Designing a minibinder for a cotton GST C-terminal domain-containing protein

A tryptophan, set in a helix near several methionines and phenylalanines, is the most distinctive residue of this site. It belongs to the target, a GST C-terminal domain-containing protein from Gossypium (cotton). The binder is a helical miniprotein of 63 residues. All structures and shifts in binding described here are computed predictions, not measurements.

Target sequence: MSKLYRGDGEEQQAAVKEWLEMLEVMEEHALIGVKKFFGGDEINMVDIAFSFVAHWLGILEDVLGIEIFKPHKFPRVSSWIQNFKSSPIIKDNLPDANKMSTFLKRGREMMLTSKSN

Starting binder: PSPEERRREREGRRVVERLRRRIAADKNNPSPEETRSFVREIFNRDDAVDYAFDLSKDLLAAL

Each candidate is made from the best design so far and compared with it. Changes always refer to binder residues.

Candidate 1. A48E and L59F add a negative charge and an aromatic ring to the binder's third helix. The starting design cannot be placed reliably on the target, so neither old residue has contacts to report. The pair comes out behind in the prediction. Its placement is also uncertain, leaving no structural explanation, and the starting design stays.

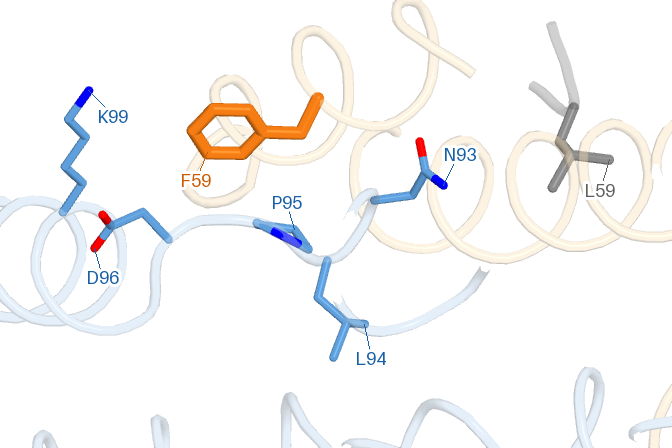
L59F near target Asn93, Leu94 and Pro95, with the old binder laid onto the new pose; in close-ups the old side chain is gray, the new one orange and target residues blue. Each close-up shows one of several predicted models, with close polar atoms joined by dashes; a bond that most other predictions lack is treated as absent in the text.

Candidate 2. F43L and N44Q alter the end of the second helix, where Phe43 and Asn44 of the binder have no dependable contacts. Together they are predicted to boost binding, and both are carried forward. The binder now adopts a credible pose. Leu43 rests against target Ser51 and Pro95, and its backbone hydrogen-bonds to target Trp56. Gln44 also meets Pro95 and hydrogen-bonds to the backbone of target Asn93. The smaller leucine may fit better, or the longer amide may reach farther, but their effects cannot be separated.

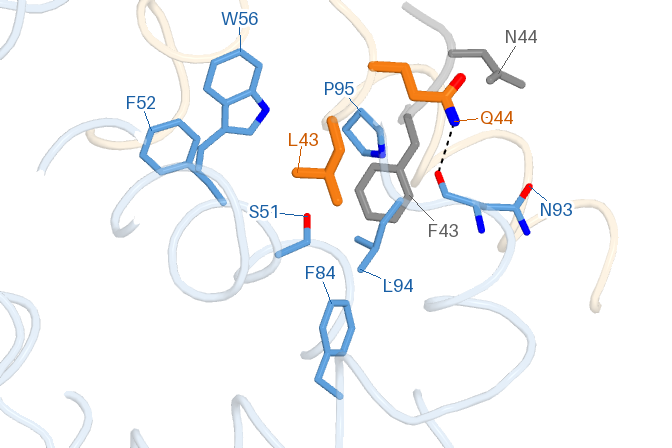
F43L and N44Q with target Ser51, Trp56, Asn93 and Pro95.

Candidate 3. K27P lies in the loop between the first two helices, where Lys27 touches target Val46 and makes a backbone hydrogen bond to target Asn44. The modelled interaction gets much stronger, and the change is kept. Pro27 forms a backbone-to-backbone hydrogen bond with target Met45. Binder Asn28 now bonds to target Asn44, and binder Leu19 settles against target Met45 and Ile48. Proline restricts the backbone and may hold the loop in a shape that suits this patch. The gain comes even though binder Thr35 leaves Ile48 and binder Gln44 loses its hydrogen bond and packing.

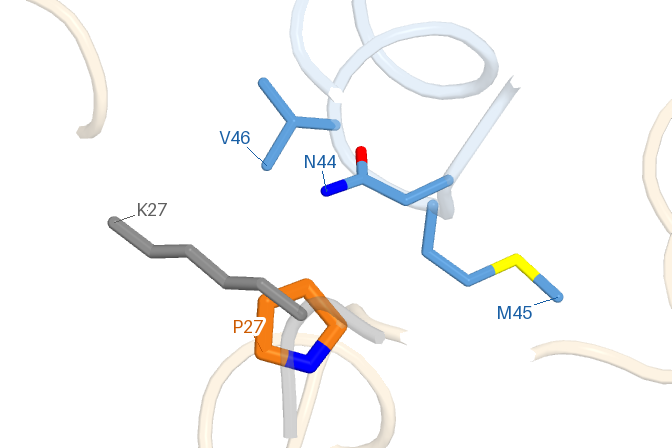
K27P beside target Asn44, Met45 and Val46.

Candidate 4. T35V swaps a hydroxyl for a methyl group in the second helix, where Thr35 lies against target Ile89. Predicted binding is about the same, so threonine stays. Valine meets the same isoleucine, which suggests that the branched shape the two residues share matters more than the hydroxyl.

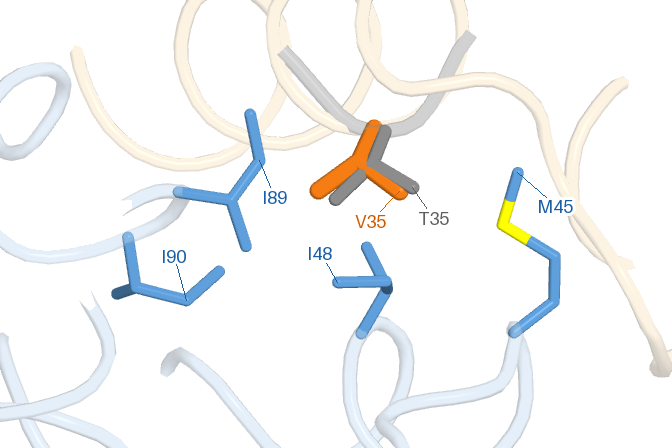
T35V with target Met45, Ile48, Ile89 and Ile90.

Candidate 5. D50T removes a negative charge from the third helix, where Asp50 contacts target Met1. The candidate comes out level in the prediction and is set aside. Thr50 only grazes target Met1 and Ser2, while binder Thr35 and Val49 pick up target Ile48 and Phe52, respectively. These shifts may offset one another, or the aspartate may contribute little.

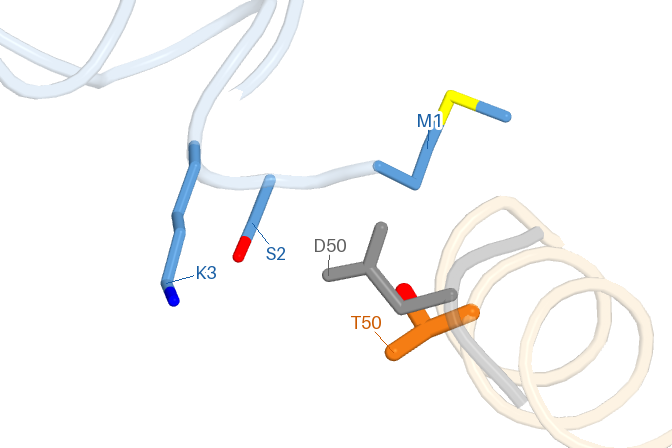
D50T near target Met1, Ser2 and Lys3.

Candidate 6. L60A shortens a side chain late in the third helix, where Leu60 nestles among target Met22, Val25, Met26 and Phe50. The result is a predicted loss, and leucine is retained. Alanine scarcely reaches target Val25, Ala30 and Phe50. It probably leaves this hydrophobic patch underfilled, and a new contact between binder Leu63 and target Phe38 does not make up the difference.

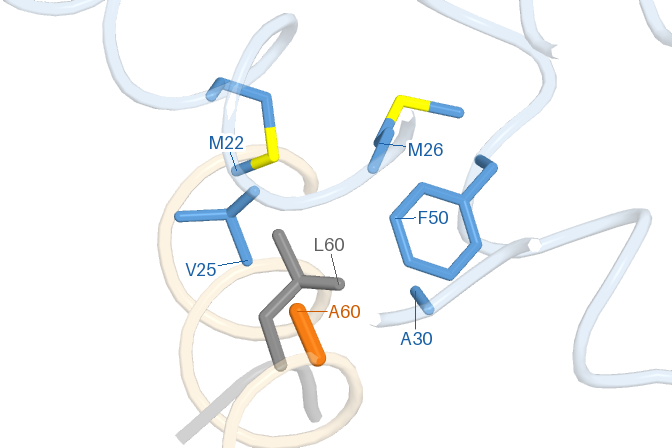
L60A among target Met22, Val25, Met26, Ala30 and Phe50.

Candidate 7. F53I replaces a ring in the third helix that lies against target Glu18, Trp19, Met22 and Phe52. The modelled interaction hardly changes, and Phe53 stays. Isoleucine keeps those partners except Met22, which binder Ser56 also loses. Target Glu18 gains a salt bridge with binder Lys57 but sits close to the like charge of binder Asp54. A branched hydrophobic group seems able to stand in for the ring, perhaps helped by these adjustments.

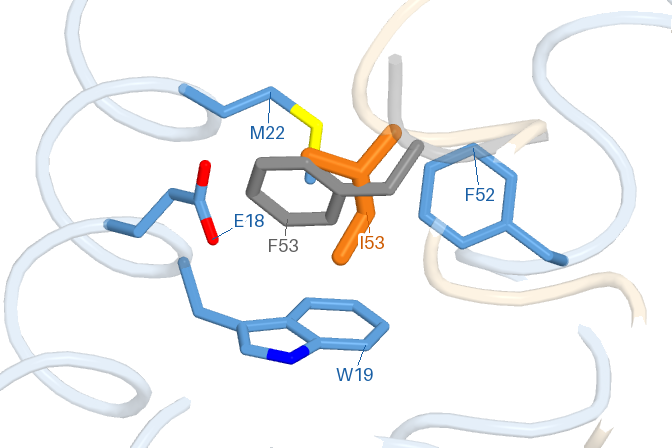
F53I with target Glu18, Trp19, Met22 and Phe52.

Candidate 8. E34N and D46F remove two acidic side chains. Glu34, in the second helix, contacts target Met45, while Asp46, at the start of the third, contacts target Met1 and Trp56. The pair is computed to be strongly unfavorable and is dropped. Asn34 makes only glancing contact with Met45, whereas Phe46 spreads across target Met1, Tyr5, Trp56, Leu60 and Leu104. Wider contact evidently does not guarantee a better prediction. The cost could lie in the loosened contact with Met45, in accommodating the rigid ring, or in both.

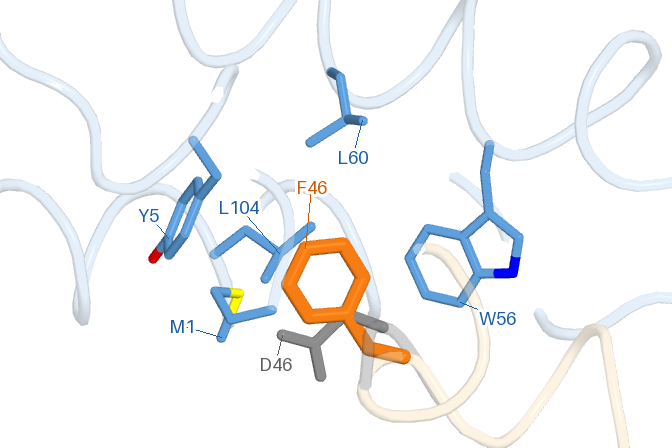
D46F with target Met1, Tyr5, Trp56, Leu60 and Leu104.

Candidate 9. D46P changes the same aspartate, next to target Met1 and Trp56, on its own. This candidate comes out ahead in the prediction and becomes the best design so far. Pro46 touches the same residues, so the contacts do not explain the gain. Proline often suits the first turn of a helix, but simply removing a carboxylate from beside these nonpolar side chains may be what helps.

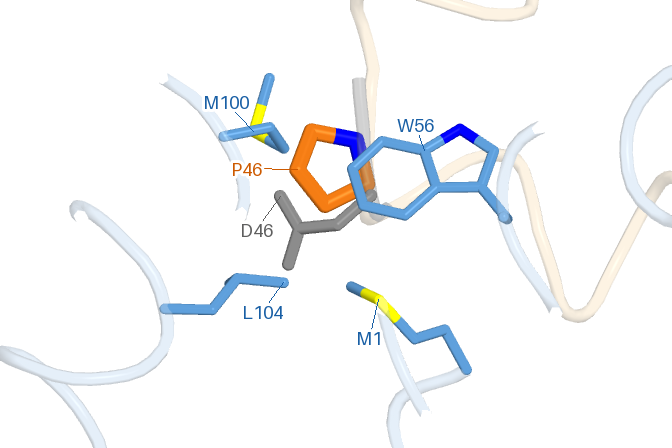
D46P near target Met1, Trp56, Met100 and Leu104.

Candidate 10. L60F enlarges the binder leucine that sits among target Met22, Val25, Met26 and Phe50. Predicted binding holds steady, and the change is not adopted. Phe60 keeps these partners, adds target Ala30 and makes a backbone hydrogen bond to target His29, while binder Leu59 loses Phe50. Taken with the alanine result, this suggests that the patch needs a large hydrophobic group and that leucine is already large enough.

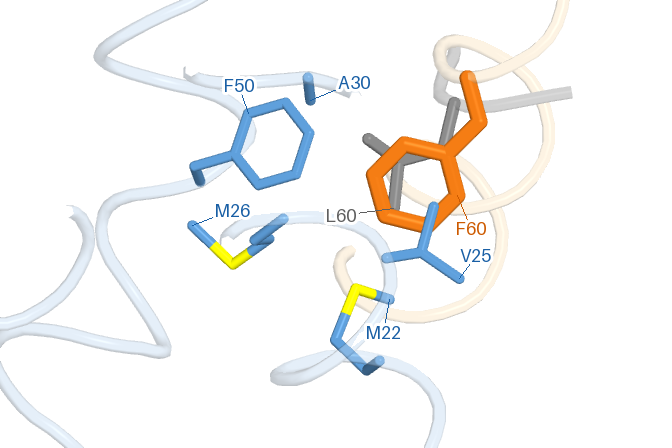
L60F among target Met22, Val25, Met26, Ala30 and Phe50.

Candidate 11. L55V trims a third-helix residue that leans on target Ala49. There is no clear predicted gain or loss, so Leu55 remains. Valine only brushes Ala49. Binder Leu19 loses target Met45 and Ile48, and binder Ile23 loses target Val46, while binder Thr35 regains Ile48. The interface appears to tolerate some redistribution of packing here.

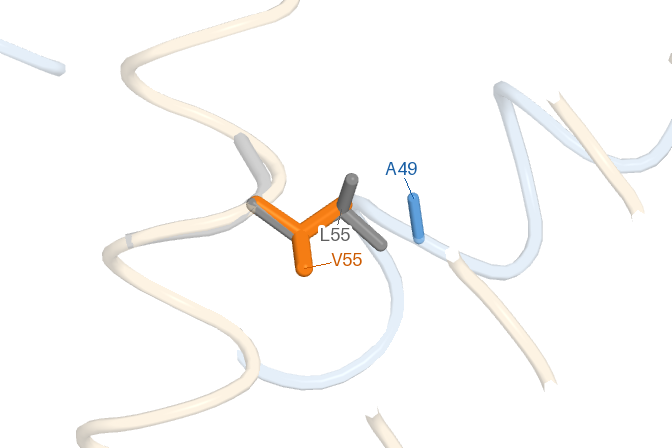
L55V beside target Ala49.

Candidate 12. V39A cuts back a second-helix side chain that touches target Ile48 and Asn93. The change is computed to be roughly neutral and is not kept. Alanine makes only faint contact with target Ile48 and Ile90, so the valine's packing probably contributes less than that of binder Leu60.

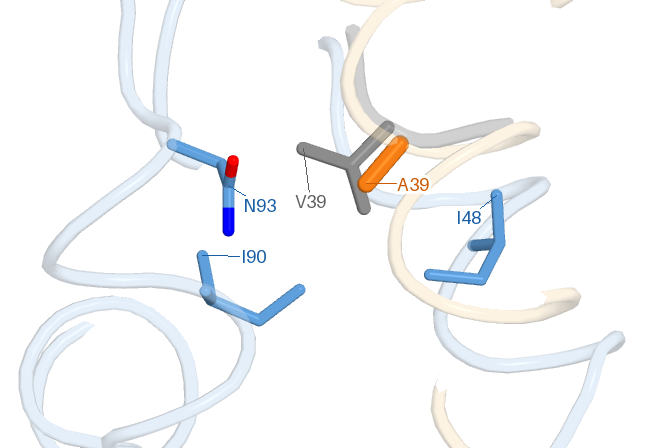
V39A with target Ile48, Ile90 and Asn93.

Candidate 13. D47L puts a hydrophobic residue early in the third helix, where Asp47 just skims target Met1. The prediction is essentially unmoved, and Asp47 stays. Leucine lightly touches target Met1 and Arg6, and binder Pro46 loses its contact with Met1. This position probably lies too far toward the rim for a nonpolar group to become usefully buried.

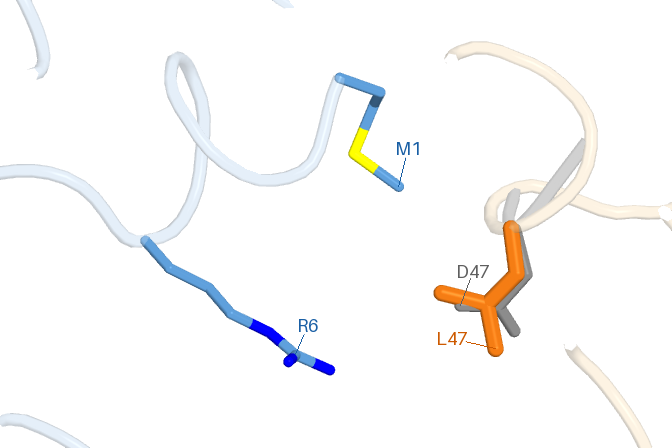
D47L near target Met1 and Arg6.

Candidate 14. P27M and Q44Y alter the loop and the end of the second helix. Pro27 shares a backbone hydrogen bond with target Met45, and Gln44 is in marginal contact with target Pro95 and Met100. The combination is predicted to diminish binding, and neither change is kept. Met27 preserves the backbone bond and touches target Val46. Tyr44 lies against target Leu94 and Pro95 and hydrogen-bonds to the backbone of target Asn93 and Leu94. However, binder Leu19 and Glu34 lose Met45, and binder Ile23 loses Val46. A more flexible loop could account for this, though the tyrosine might equally shift the binder.

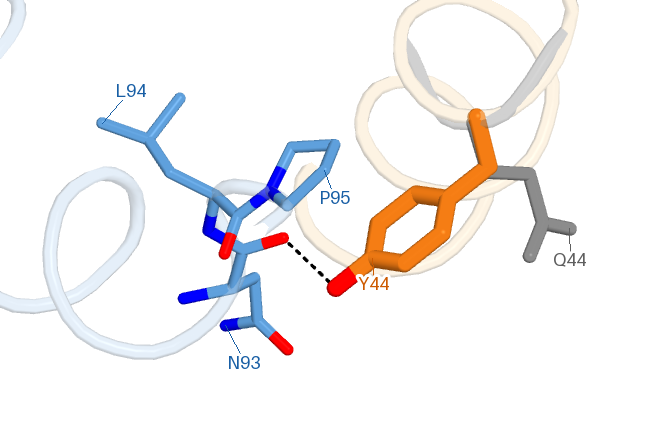
Q44Y with target Asn93, Leu94 and Pro95.

Candidate 15. P32I and S56F add bulk to the second and third helices. Pro32 hardly reaches target Ile89, while Ser56 fits against target Met22, Phe50 and Phe52 and hydrogen-bonds to the backbone of target Ala49. The modelled interaction gets weaker, and both changes are discarded. Ile32 now rests on Ile89, and Phe56 adds target Met26 and Val53, but the bond to Ala49 disappears and binder Glu34 loses target Met45. A small hydrogen-bonding residue may suit position 56 better than a ring, although P32I could also be responsible.

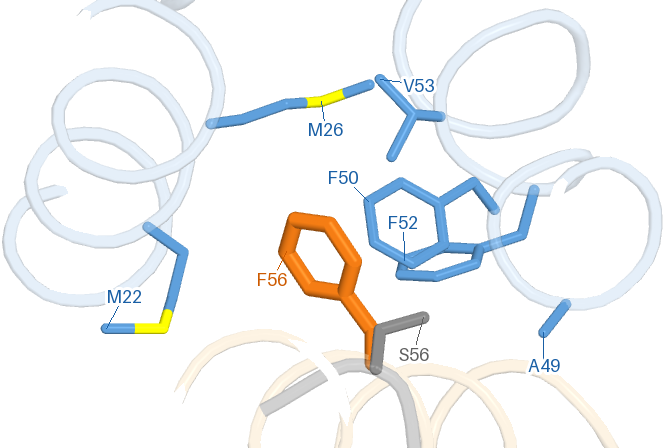
S56F among target Met22, Met26, Ala49, Phe50, Phe52 and Val53.

Candidate 16. P46R puts a long, positively charged side chain where Pro46 meets target Met1 and Trp56. The two designs come out about even in the prediction, so proline stays. Arginine keeps both partners and extends to target Phe103 and Leu104. Proline's rigidity therefore seems dispensable: shedding the aspartate may be the shared benefit, or arginine's extra packing may compensate.

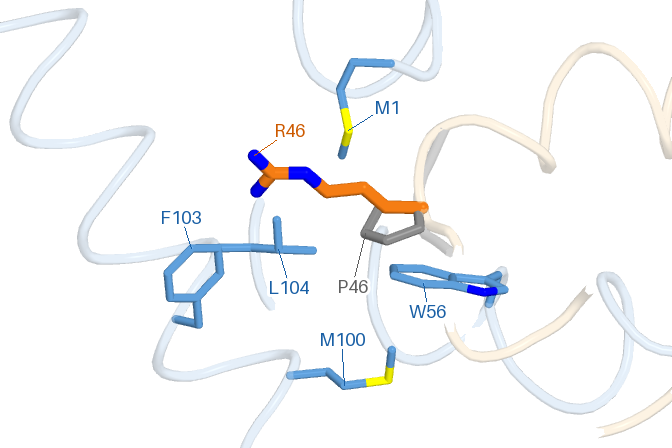
P46R with target Met1, Trp56, Met100, Phe103 and Leu104.

The best design overall is candidate 9, which carries K27P, F43L, N44Q and D46P. It comes out far ahead of the start in the prediction, and its interface is modelled with confidence.

Final binder: PSPEERRREREGRRVVERLRRRIAADPNNPSPEETRSFVREILQRPDAVDYAFDLSKDLLAAL

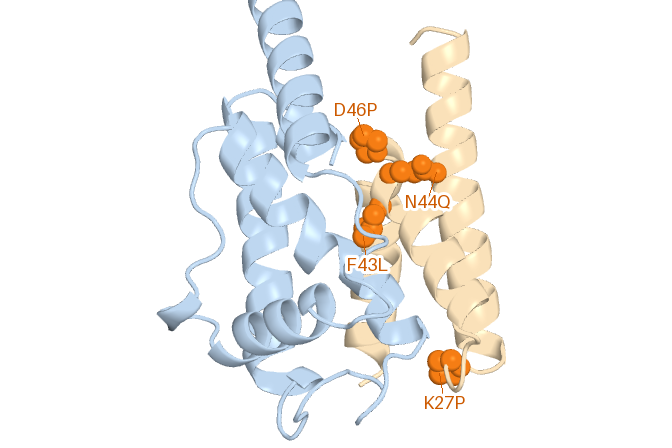
The whole final complex, with the target pale blue, the binder pale orange and the side chains that differ from the start as orange spheres.

Against this target, the predictions favor a binder whose third helix covers the hydrophobic surface around target Met22, Phe50 and Phe52. Binder position 60 needs a large nonpolar side chain, either leucine or phenylalanine, and position 53 accepts phenylalanine or isoleucine. Between them, serine at 56 supplies a hydrogen bond to the target backbone.

Around target Asn44 and Met45, the predictions favor proline at binder position 27, the single change with the largest computed gain, supported by binder Leu19, Ile23 and Asn28. Near target Trp56, they prefer proline or arginine to aspartate at binder position 46, along with leucine at 43 and glutamine at 44, whose benefit is seen only as a pair. Binder positions 35, 39, 47, 50 and 55 tolerate the changes tried without a predicted gain.

The predictions argue against shrinking position 60 to alanine, and against the pairs P27M with Q44Y, P32I with S56F, and especially E34N with D46F. Each of these pairs adds an aromatic ring that touches more of the target, yet each also loosens packing on target Met45. The cause is not isolated, but the pattern favors preserving the fit around that methionine over adding bulk elsewhere.